# Mutating an antibody Fv against a bacterial TfoX C-terminal domain-containing protein

Target, a bacterial TfoX C-terminal domain-containing protein: MKPVNDLSQLRNLGAKSAEMLAKVGICTAQDLRQLGAVQAYLRVIESGSKPSLNLLWAIEGALTDRDWRDIAQDEALPLLLAVEDAQKPIS

Starting Fv, numbered sequentially along each chain: VH: QITLKESGPTLVKPTQTLTLTCTFSGFSLSTTGAWVSWIRQPPGKALEWLALIAPDGFTANNPSLKSRLTVTKDTSKNQVVLTMTNMDPVDTATYYCARLGSGEDGDYWGQGTLVTVSS VL: DIQMTQSPSSLSTSVGDRVTITCRASQGISNRLAWYQQKPGKAPKLLIYEASNLQSGVASRFSGSGSGTDFTFTISSLQPEDVATYFCQQRYRNPPTFGQGTKLEIK

A model of the two together, with the target as the first chain:
């Protein structure tokens, strides 16, 4: 196991995902683990990017070593409600 | 204002397929975070979440019912459709569509429609 | 599935009284719990999310607390319009599951 400074090396994540995360200051696996999938996804949305929900599934899968399709199947609504619960009002 | 309304048959025979339509206004299915869920409530019993559909077409079903449920959408009509196969008397319930959420964006439910499954 | 057990199943009390309803999860759910109010013939209405956050437009007499497996819902001073059935819901794992409900009546 080596330090991961390129999020595209994580399961489910590719170059586009890593770039979107890097633009909001999320550059390492440790950064991602510390924030969690919900907060990481929110930062990307709040920055004005328009990621698909695949990003949310992909991050959670990367953090829990699961295929993003299994996350989407099994955890979609709880993750979406967590995102909704965590969002700040639009000013 | 956001509104949702369920429509479809109120009486279905065992083994038939139920098709319910949710028609909504005040938001678009293309809006990020505009998920539509189906929830049911048998008379006198707890609510049971059935399925959802997201703006990008992603769907998820309750694992206990996944082979029986299909959710589709028609964005141009602001409609979401639930199809449930092989209905049984135990599926008698009030069926709701809802845009689930919290905080400023809210939690919005339709009025519900009672579906009775009986011979 | 995570089982949600409410207590009591029904409650009859007087206007102005403090009402307490509890909800227990079969496993830890962090603070991922919501409380709903449902009046006869009506859809549920969200009152509390994330265990303790009051939903917009909901009266301040409603509150919630707890984390892990044990949660409490409180009406500080019962009003006549609060006659309803109250449900907890976990939002921690798929499928999100609801408690069996607590029917609240006025004496």
């Amino acid at each position: 196991m080596k330090p991961v400074n390129d999020l595209s090396q994580l399961r489910n994540l590719g170059a586009k995902s890593a770039e979107m995360l890097a633009k909001v200051g999320i550059c390492t696996a440790q950064d991602l683990r510390q924030l969690g999938a919900v907060q990481a996804y929110l930062r990307v949305i709040e920055s004005g990017s328009k990621p698909s929900l695949n990003l949310l599934w992909a991050i959670e899968g990367a953090l829990t070593d699961r295929d993003w399709r299994d996350i989407a199947q099994d955890e979609a609504l709880p993750l979406l409600l967590a995102v909704e619960d965590a969002q700040k009002p639009i000013s | 204002q956001i509104t949702l309304k369920e429509s479809g048959p109120t009486l279905v025979k065992p083994t038939q397929t139920l098709t319910l339509t949710c028609t909504f206004s005040g938001f678009s299915l293309s809006t990020t975070g505009a998920w539509v869920s189906w929830i049911r409530q048998p008379p006198g019993k707890a609510l049971e979440w059935l399925a959802l559909i997201a703006p990008d077409g992603f769907t998820a079903n309750n694992p206990s019912l996944k082979s029986r449920l299909t959710v589709t959408k028609d964005t141009s009509k602001n409609q979401v459709v639930l199809t449930m196969t092989n209905m049984d008397p135990v599926d008698t319930a009030t069926y709701y569509c809802a845009r689930l959420g919290s905080g400023e964006d809210g939690d919005y439910w339709g009025q519900g429609t009672l579906v009775t499954v009986s011979s | 599935d995570i089982q949600m057990t409410q207590s009591p199943s029904s409650l009859s009390t007087s206007v102005g009284d403090r009402v307490t309803i509890t909800c227990r999860a079969s496993q830890g759910i962090s603070n991922r719990l919501a409380w709903y109010q449902q009046k006869p013939g009506k859809a549920p209405k969200l009152l509390i999310y994330e265990a303790s956050n009051l939903q917009s437009g909901v009266a301040s007499r409603f509150s919630g607390s707890g984390s892990g497996t044990d949660f409490t819902f409180t009406i500080s001073s019962l009003q006549p319009e609060d006659v309803a059935t109250y449900f907890c819901q976990q939002r921690y794992r798929n499928p999100p599951t609801f408690g069996q409900g607590t029917k609240l009546e006025i004496k």

All structures and binding outcomes here are predictions, with no affinity measurements behind them.

## CDR-L3 and the helix around target L81

The first variant carried L:R91T (L: marks the light chain, H: the heavy chain, and target residues have no prefix). By the model, it was far less likely to bind than the starting design, which remained the incumbent. In CDR-L3, L:R91 had rested against L81 and formed a salt bridge with D85. Threonine has neither that reach nor the charge, which may be why the variant could not be placed reliably on the target.

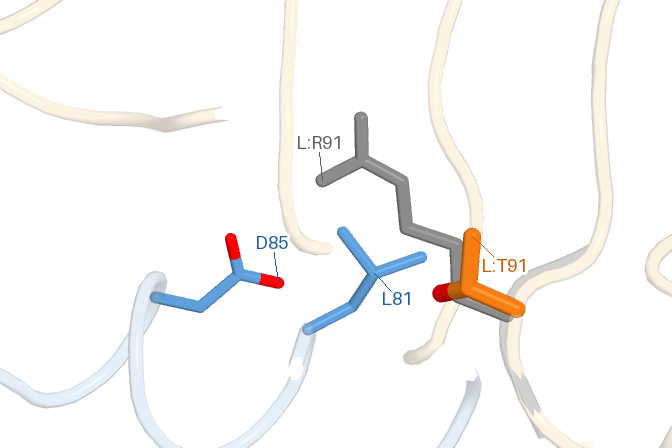
L:R91T laid onto the earlier pose, with the old side chain gray, the new one orange, and target L81 and D85 blue. These views use one predicted model apiece and draw its polar contacts as dashes; a bond that most other predictions lack is treated as absent in the text.

L:R93I, in the same loop, lowered the predicted likelihood of binding and was dropped. The arginine had only grazed E75 and P78, yet with isoleucine no dependable complex emerged. Losing a positive charge near E75 may have mattered, but such faint contacts explain little.

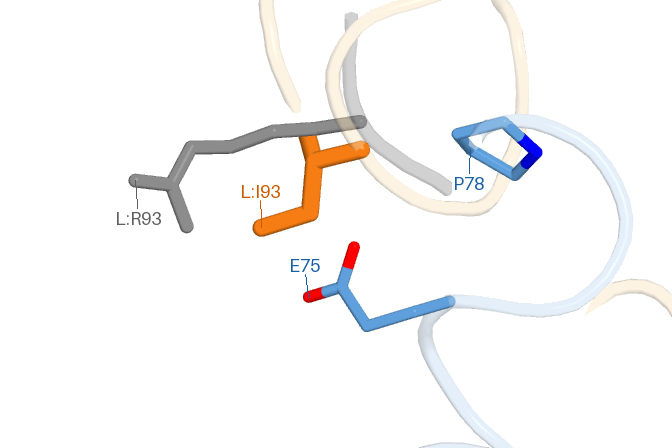
L:R93I beside target E75 and P78.

## The heavy chain over target L77 and L80

With H:L52Y in CDR-H2, the model found binding far less likely. The leucine had lain against L77, whereas the tyrosine variant had no well-defined placement. A larger ring with a polar tip probably fitted this hydrophobic spot poorly, and leucine stayed.

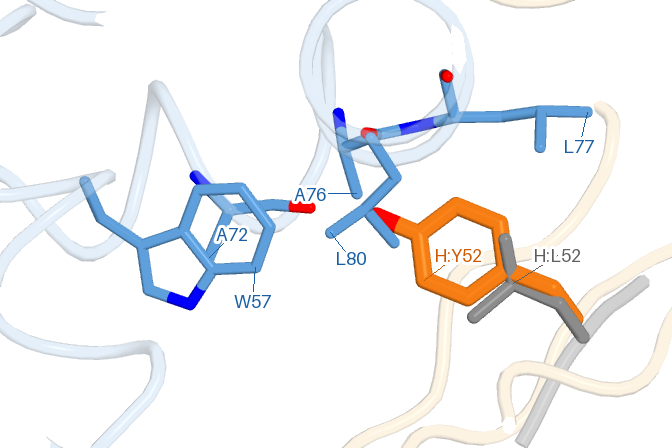
H:L52Y laid onto the earlier pose, among target W57, A72, A76, L77 and L80.

H:W35V in CDR-H1 was more likely to bind by the model and became the incumbent. Tryptophan had covered L53, W57 and L80. Valine kept the L80 contact and made a backbone hydrogen bond to E84.

The Fv also shifted, bringing H:A54 onto L80, H:D56 onto L53 and L:R93 near the like-charged R66. H:W49 left L77, and L:R32 lost both A82 and its salt bridge with D85. The smaller side chain may have let CDR-H2 settle closer, outweighing those losses.

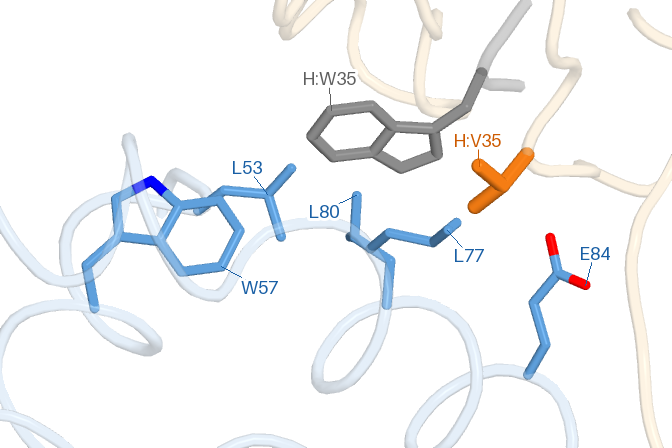
H:W35V with target L53, W57, L77, L80 and E84.

Next came H:L100Y in CDR-H3, which was far less likely to bind in the prediction and was discarded. Leucine had made only glancing contact with L77, L81 and E84, and the tyrosine variant gave no trustworthy pose. Crowding is a plausible cause, since a lightly engaged residue need not have room to grow.

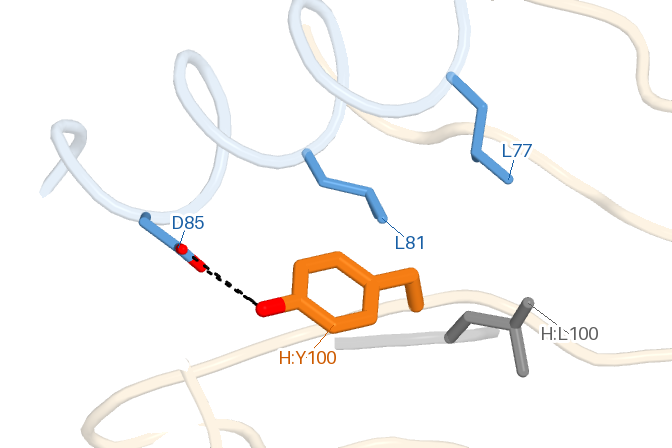
H:L100Y near target L77, L81 and D85.

## CDR-H3 and its neighbours along the target helix

One variant combined H:F27L, H:D105F and L:P96F. The model rated it far more likely to bind, and all three mutations entered the incumbent. In CDR-H1, H:L27 gave up the phenylalanine's contact with I90. In CDR-H3, H:D105 had touched P89, while H:F105 reached E84 and Q87 as well. In CDR-L3, L:F96 kept the proline's contact with L77 and added P78.

The pose moved again. H:F58 and H:A60 met Q73 and H:L100 met L77, while H:L52 and H:A54 left L80 and H:V35 lost its bond to E84. Broader coverage by the two new rings could explain the gain, but this variant alone could not apportion the credit.

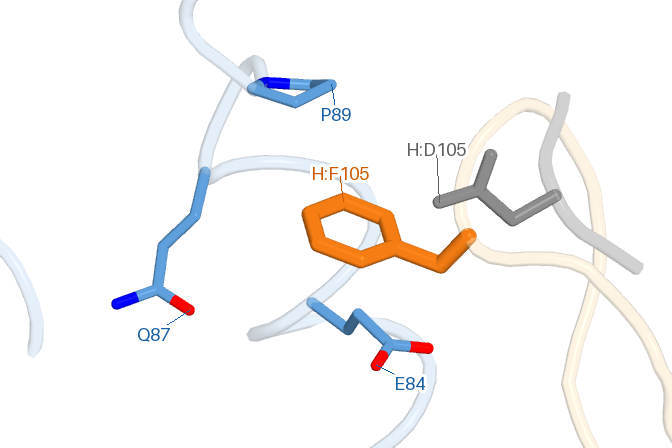
H:D105F with target E84, Q87 and P89, the old binder laid onto the new pose.

Together, H:A60S, H:F105D and L:R32K left the modelled likelihood of binding about the same, so none was kept. In CDR-H2, H:S60 stayed against Q73 and added a hydrogen bond to its backbone. H:D105 lost the ring's contacts with Q87 and P89 and put a negative charge beside E84, but formed a salt bridge with K88. In CDR-L1, L:K32 lost the arginine's hold on P78, and elsewhere H:E104 left P89. The gains and losses may have cancelled.

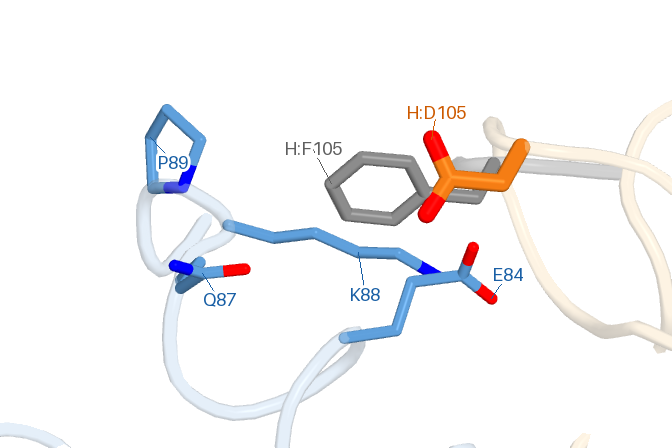
H:F105D among target E84, Q87, K88 and P89.

H:G101M in CDR-H3 made binding less likely, by the model, and was rejected. Glycine had only brushed L81, while methionine reached E84. However, H:L100 came off L77, H:E104 came off P89, and H:F58 traded Q73 for W57. A side chain here may have disturbed a loop shape that depended on glycine's flexibility.

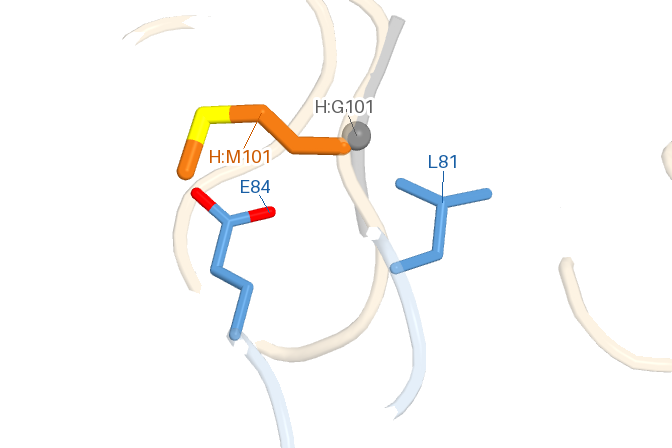
H:G101M next to target L81 and E84.

## CDR-H2 and the two CDR3 loops

The model judged H:D56V, in CDR-H2, less likely to bind than the incumbent, which stood. Aspartate had sat against L53, and valine scarcely reached it. H:F58 moved from Q73 to W57 and A76, and H:S102 gained a backbone hydrogen bond to K88, while H:E104 lost P89 and H:F105 lost Q87. Facing a leucine apparently did not make this a site for a hydrophobic residue.

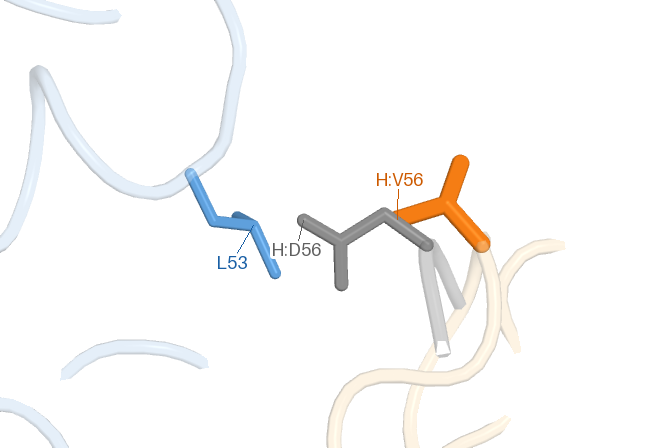
H:D56V facing target L53.

L:R91Y reduced the predicted chance of binding and was set aside. In the incumbent, this arginine lay along L77 and L81. Tyrosine touched P78 instead, and CDR-H3 lost contacts with Q87 and P89. L:R93 gained D74 and L:E50 moved away from the like-charged D85, but this did not compensate. Taken with the threonine result, that suggests a need for arginine's long, flexible side chain.

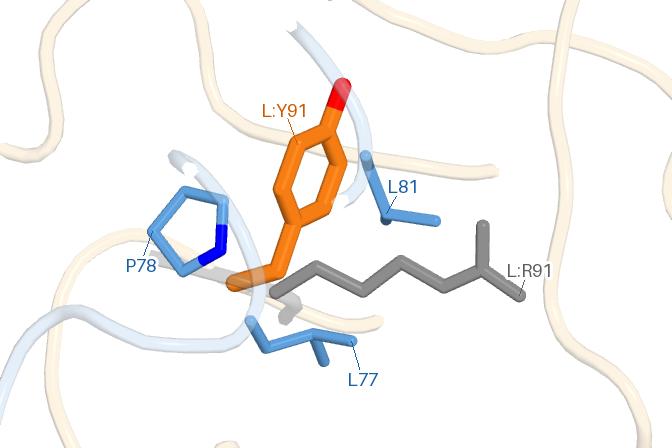
L:R91Y with target L77, P78 and L81.

H:G101Y, L:Y92K and L:R93L came as a group, which the model found less likely to bind, leaving the incumbent unchanged. Like methionine before it, H:Y101 reached E84 where glycine had skimmed L81. In CDR-L3, L:K92 remained as marginal to D74, E75 and P78 as the tyrosine, and L:L93 firmed up a faint contact with D74. H:F58 gained W57, but it and H:A60 left Q73, and H:E104 left P89. The result fits a preference for H:G101 without isolating it.

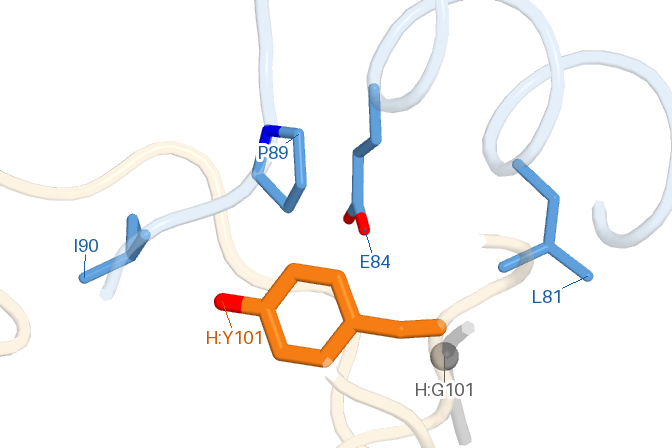
H:G101Y amid target L81, E84, P89 and I90.

For the combination of H:R99Y, H:E104W and L:N94H, predicted binding was far less likely, and nothing was carried forward. In CDR-H3, H:R99 had formed a salt bridge with E84, which tyrosine hardly touched. H:W104 kept the glutamate's P89 contact, added D85 and K88, and hydrogen-bonded to the E84 backbone. In CDR-L3, L:H94 retained the main-chain bond with D74 but lost the asparagine's hydrogen bond to the Q73 backbone. The extra surface probably could not replace those specific polar interactions, though no single mutation can be blamed.

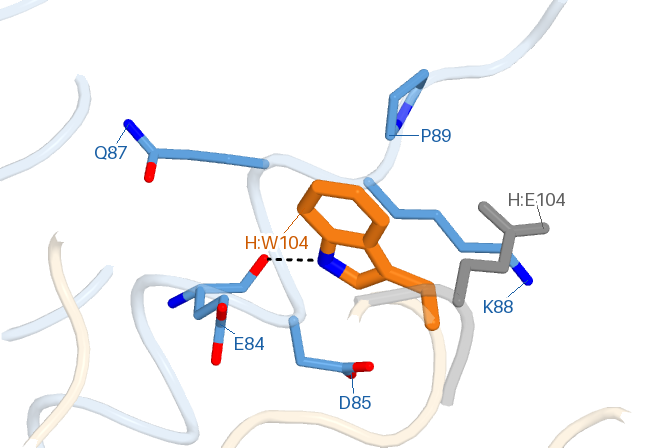
H:E104W with target E84, D85, Q87, K88 and P89.

On its own, L:F96L made the Fv far less likely to bind by the model, so phenylalanine stayed. Leucine still touched L77 and P78. Around it, L:R91 left L77, L:R32 exchanged P78 for A82 and a salt bridge with D85, and H:S102 gained a hydrogen bond to D85. These contacts do not readily explain so large a drop, though the ring may have filled the space more completely.

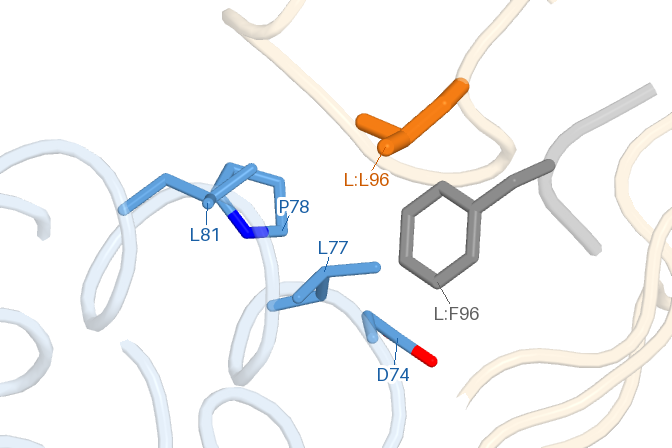
L:F96L near target D74, L77, P78 and L81.

## The surfaces around target L53 and P78

H:P55Y in CDR-H2 raised the modelled likelihood of binding and joined the incumbent. Tyrosine preserved the proline's contacts with L53 and L80 and added a hydrogen bond to Y41. H:A54 returned to L80, and H:T32 met Q87 with a backbone hydrogen bond, while H:F58 and H:A60 left Q73 and H:F105 left Q87. Tyrosine seems suited to this site because its ring can cover the leucines while its hydroxyl reaches a polar partner.

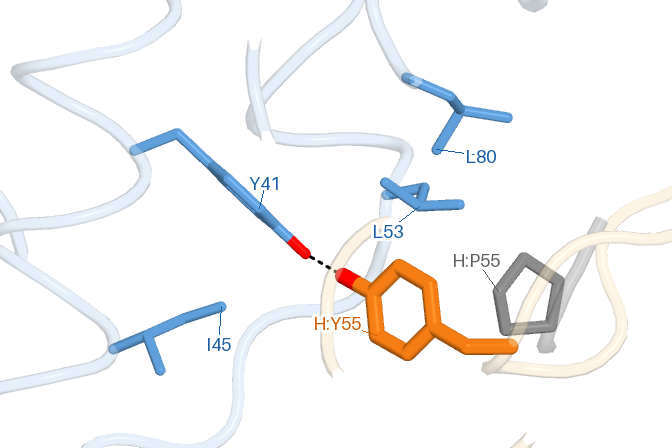
H:P55Y among target Y41, I45, L53 and L80.

Next door, H:D56I was far less likely to bind, according to the model, and was not kept. By now the aspartate both touched L53 and hydrogen-bonded to its backbone. Isoleucine kept the contact, but its side chain cannot form that bond. H:T32 also lost Q87, and H:L52 lost A76. As with valine, a branched hydrophobic residue seemed a poor substitute for a small polar one.

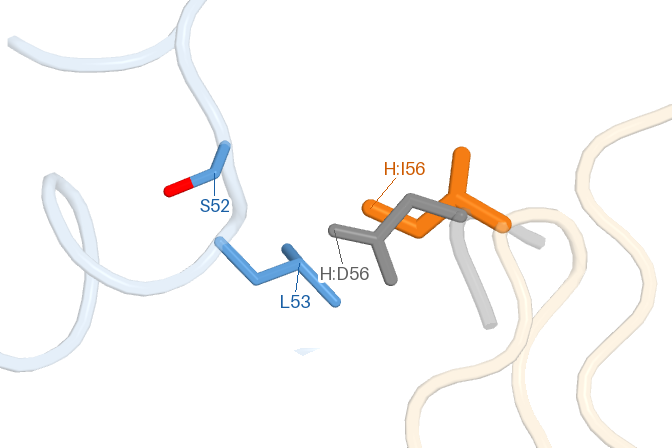
H:D56I beside target S52 and L53.

A variant with H:T32I, H:D56E and H:F105D came out less likely to bind in the model, and the incumbent held. In CDR-H1, H:I32 touched V83 in place of the threonine's interactions with Q87. H:E56 kept the bond to the L53 backbone but leaned on S52. H:D105 replaced the ring's contact with E84 by a like-charge approach. L:R93 gained a salt bridge with E75, while H:A54 and H:Y55 both left L80. Any of the three mutations could have contributed.

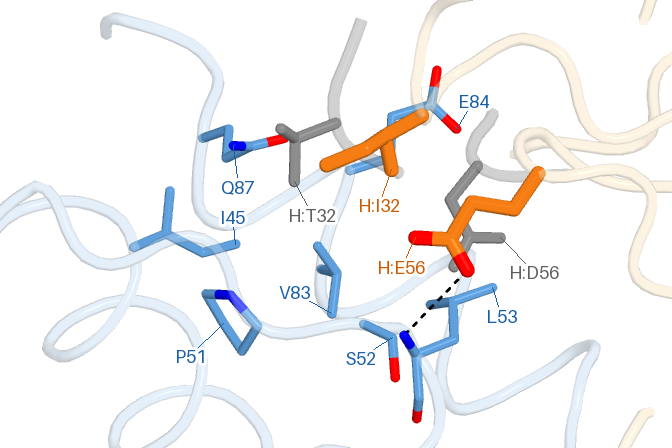
H:T32I and H:D56E with target residues including S52, L53, V83 and Q87.

L:F96L was then tried with H:Y55 present. The model rated it far less likely to bind, and it was rejected. This time leucine held L77 but lost P78, as did L:R32. H:V35 gained L77, but H:L100 left it and H:L52 left A76. Large drops in both backgrounds suggest that the aromatic ring helped seat the surrounding loops.

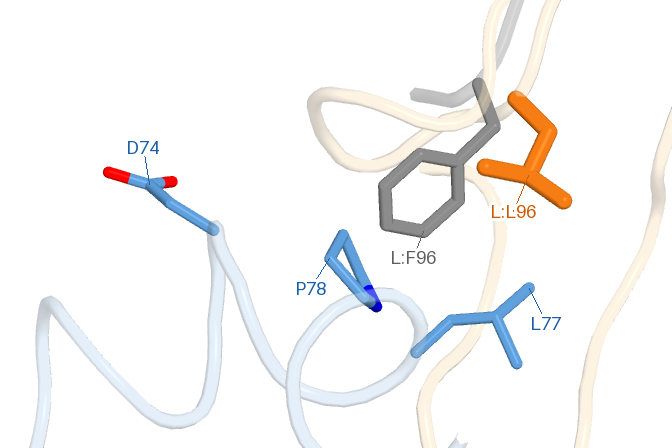
L:F96L with target D74, L77 and P78.

## The whole interface

The best design overall carried H:F27L, H:W35V, H:P55Y, H:D105F and L:P96F. By the model, it was far more likely to bind than the start, and its interface was predicted with confidence.

Final Fv: VH: QITLKESGPTLVKPTQTLTLTCTFSGLSLSTTGAVVSWIRQPPGKALEWLALIAYDGFTANNPSLKSRLTVTKDTSKNQVVLTMTNMDPVDTATYYCARLGSGEFGDYWGQGTLVTVSS VL: DIQMTQSPSSLSTSVGDRVTITCRASQGISNRLAWYQQKPGKAPKLLIYEASNLQSGVASRFSGSGSGTDFTFTISSLQPEDVATYFCQQRYRNPFTFGQGTKLEIK

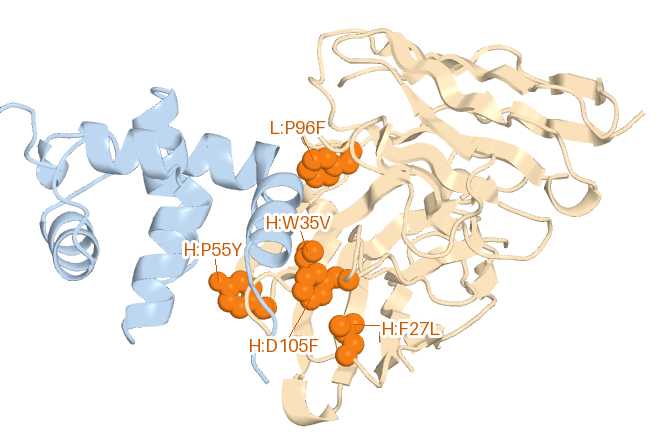
The final complex, with the target pale blue, the binder pale orange, and side chains that differ from the start as orange spheres.

The predictions favored a binder that covered the target's hydrophobic helical stretch from A76 to L81 with well-sized side chains. That meant an aromatic ring at L:96 over L77 and P78, a long arginine at L:91 along L77 and L81, leucines at H:52 and H:100, and a small valine at H:35 against L80. H:F58 extended the cover to W57 and A72. Beside L53, the model preferred tyrosine at H:55, bonded to Y41, and aspartate at H:56, bonded to the target backbone.

Polar contacts bordered this core, with H:R99 paired to E84, L:N94 bonded to the Q73 and D74 backbone, and H:T32 against Q87. These residues were changed only in groups, so the case for each is less certain. The same holds for phenylalanine at H:105, where aspartate was tolerated in one combination.

The predictions argued against tyrosine at H:52 or H:100, bulk in place of H:G101, branched hydrophobic residues at H:56 or L:93, threonine or tyrosine at L:91, and leucine at L:96. Added contacts near the acidic E84 and D85 did not, in the model, make up for disturbing the core.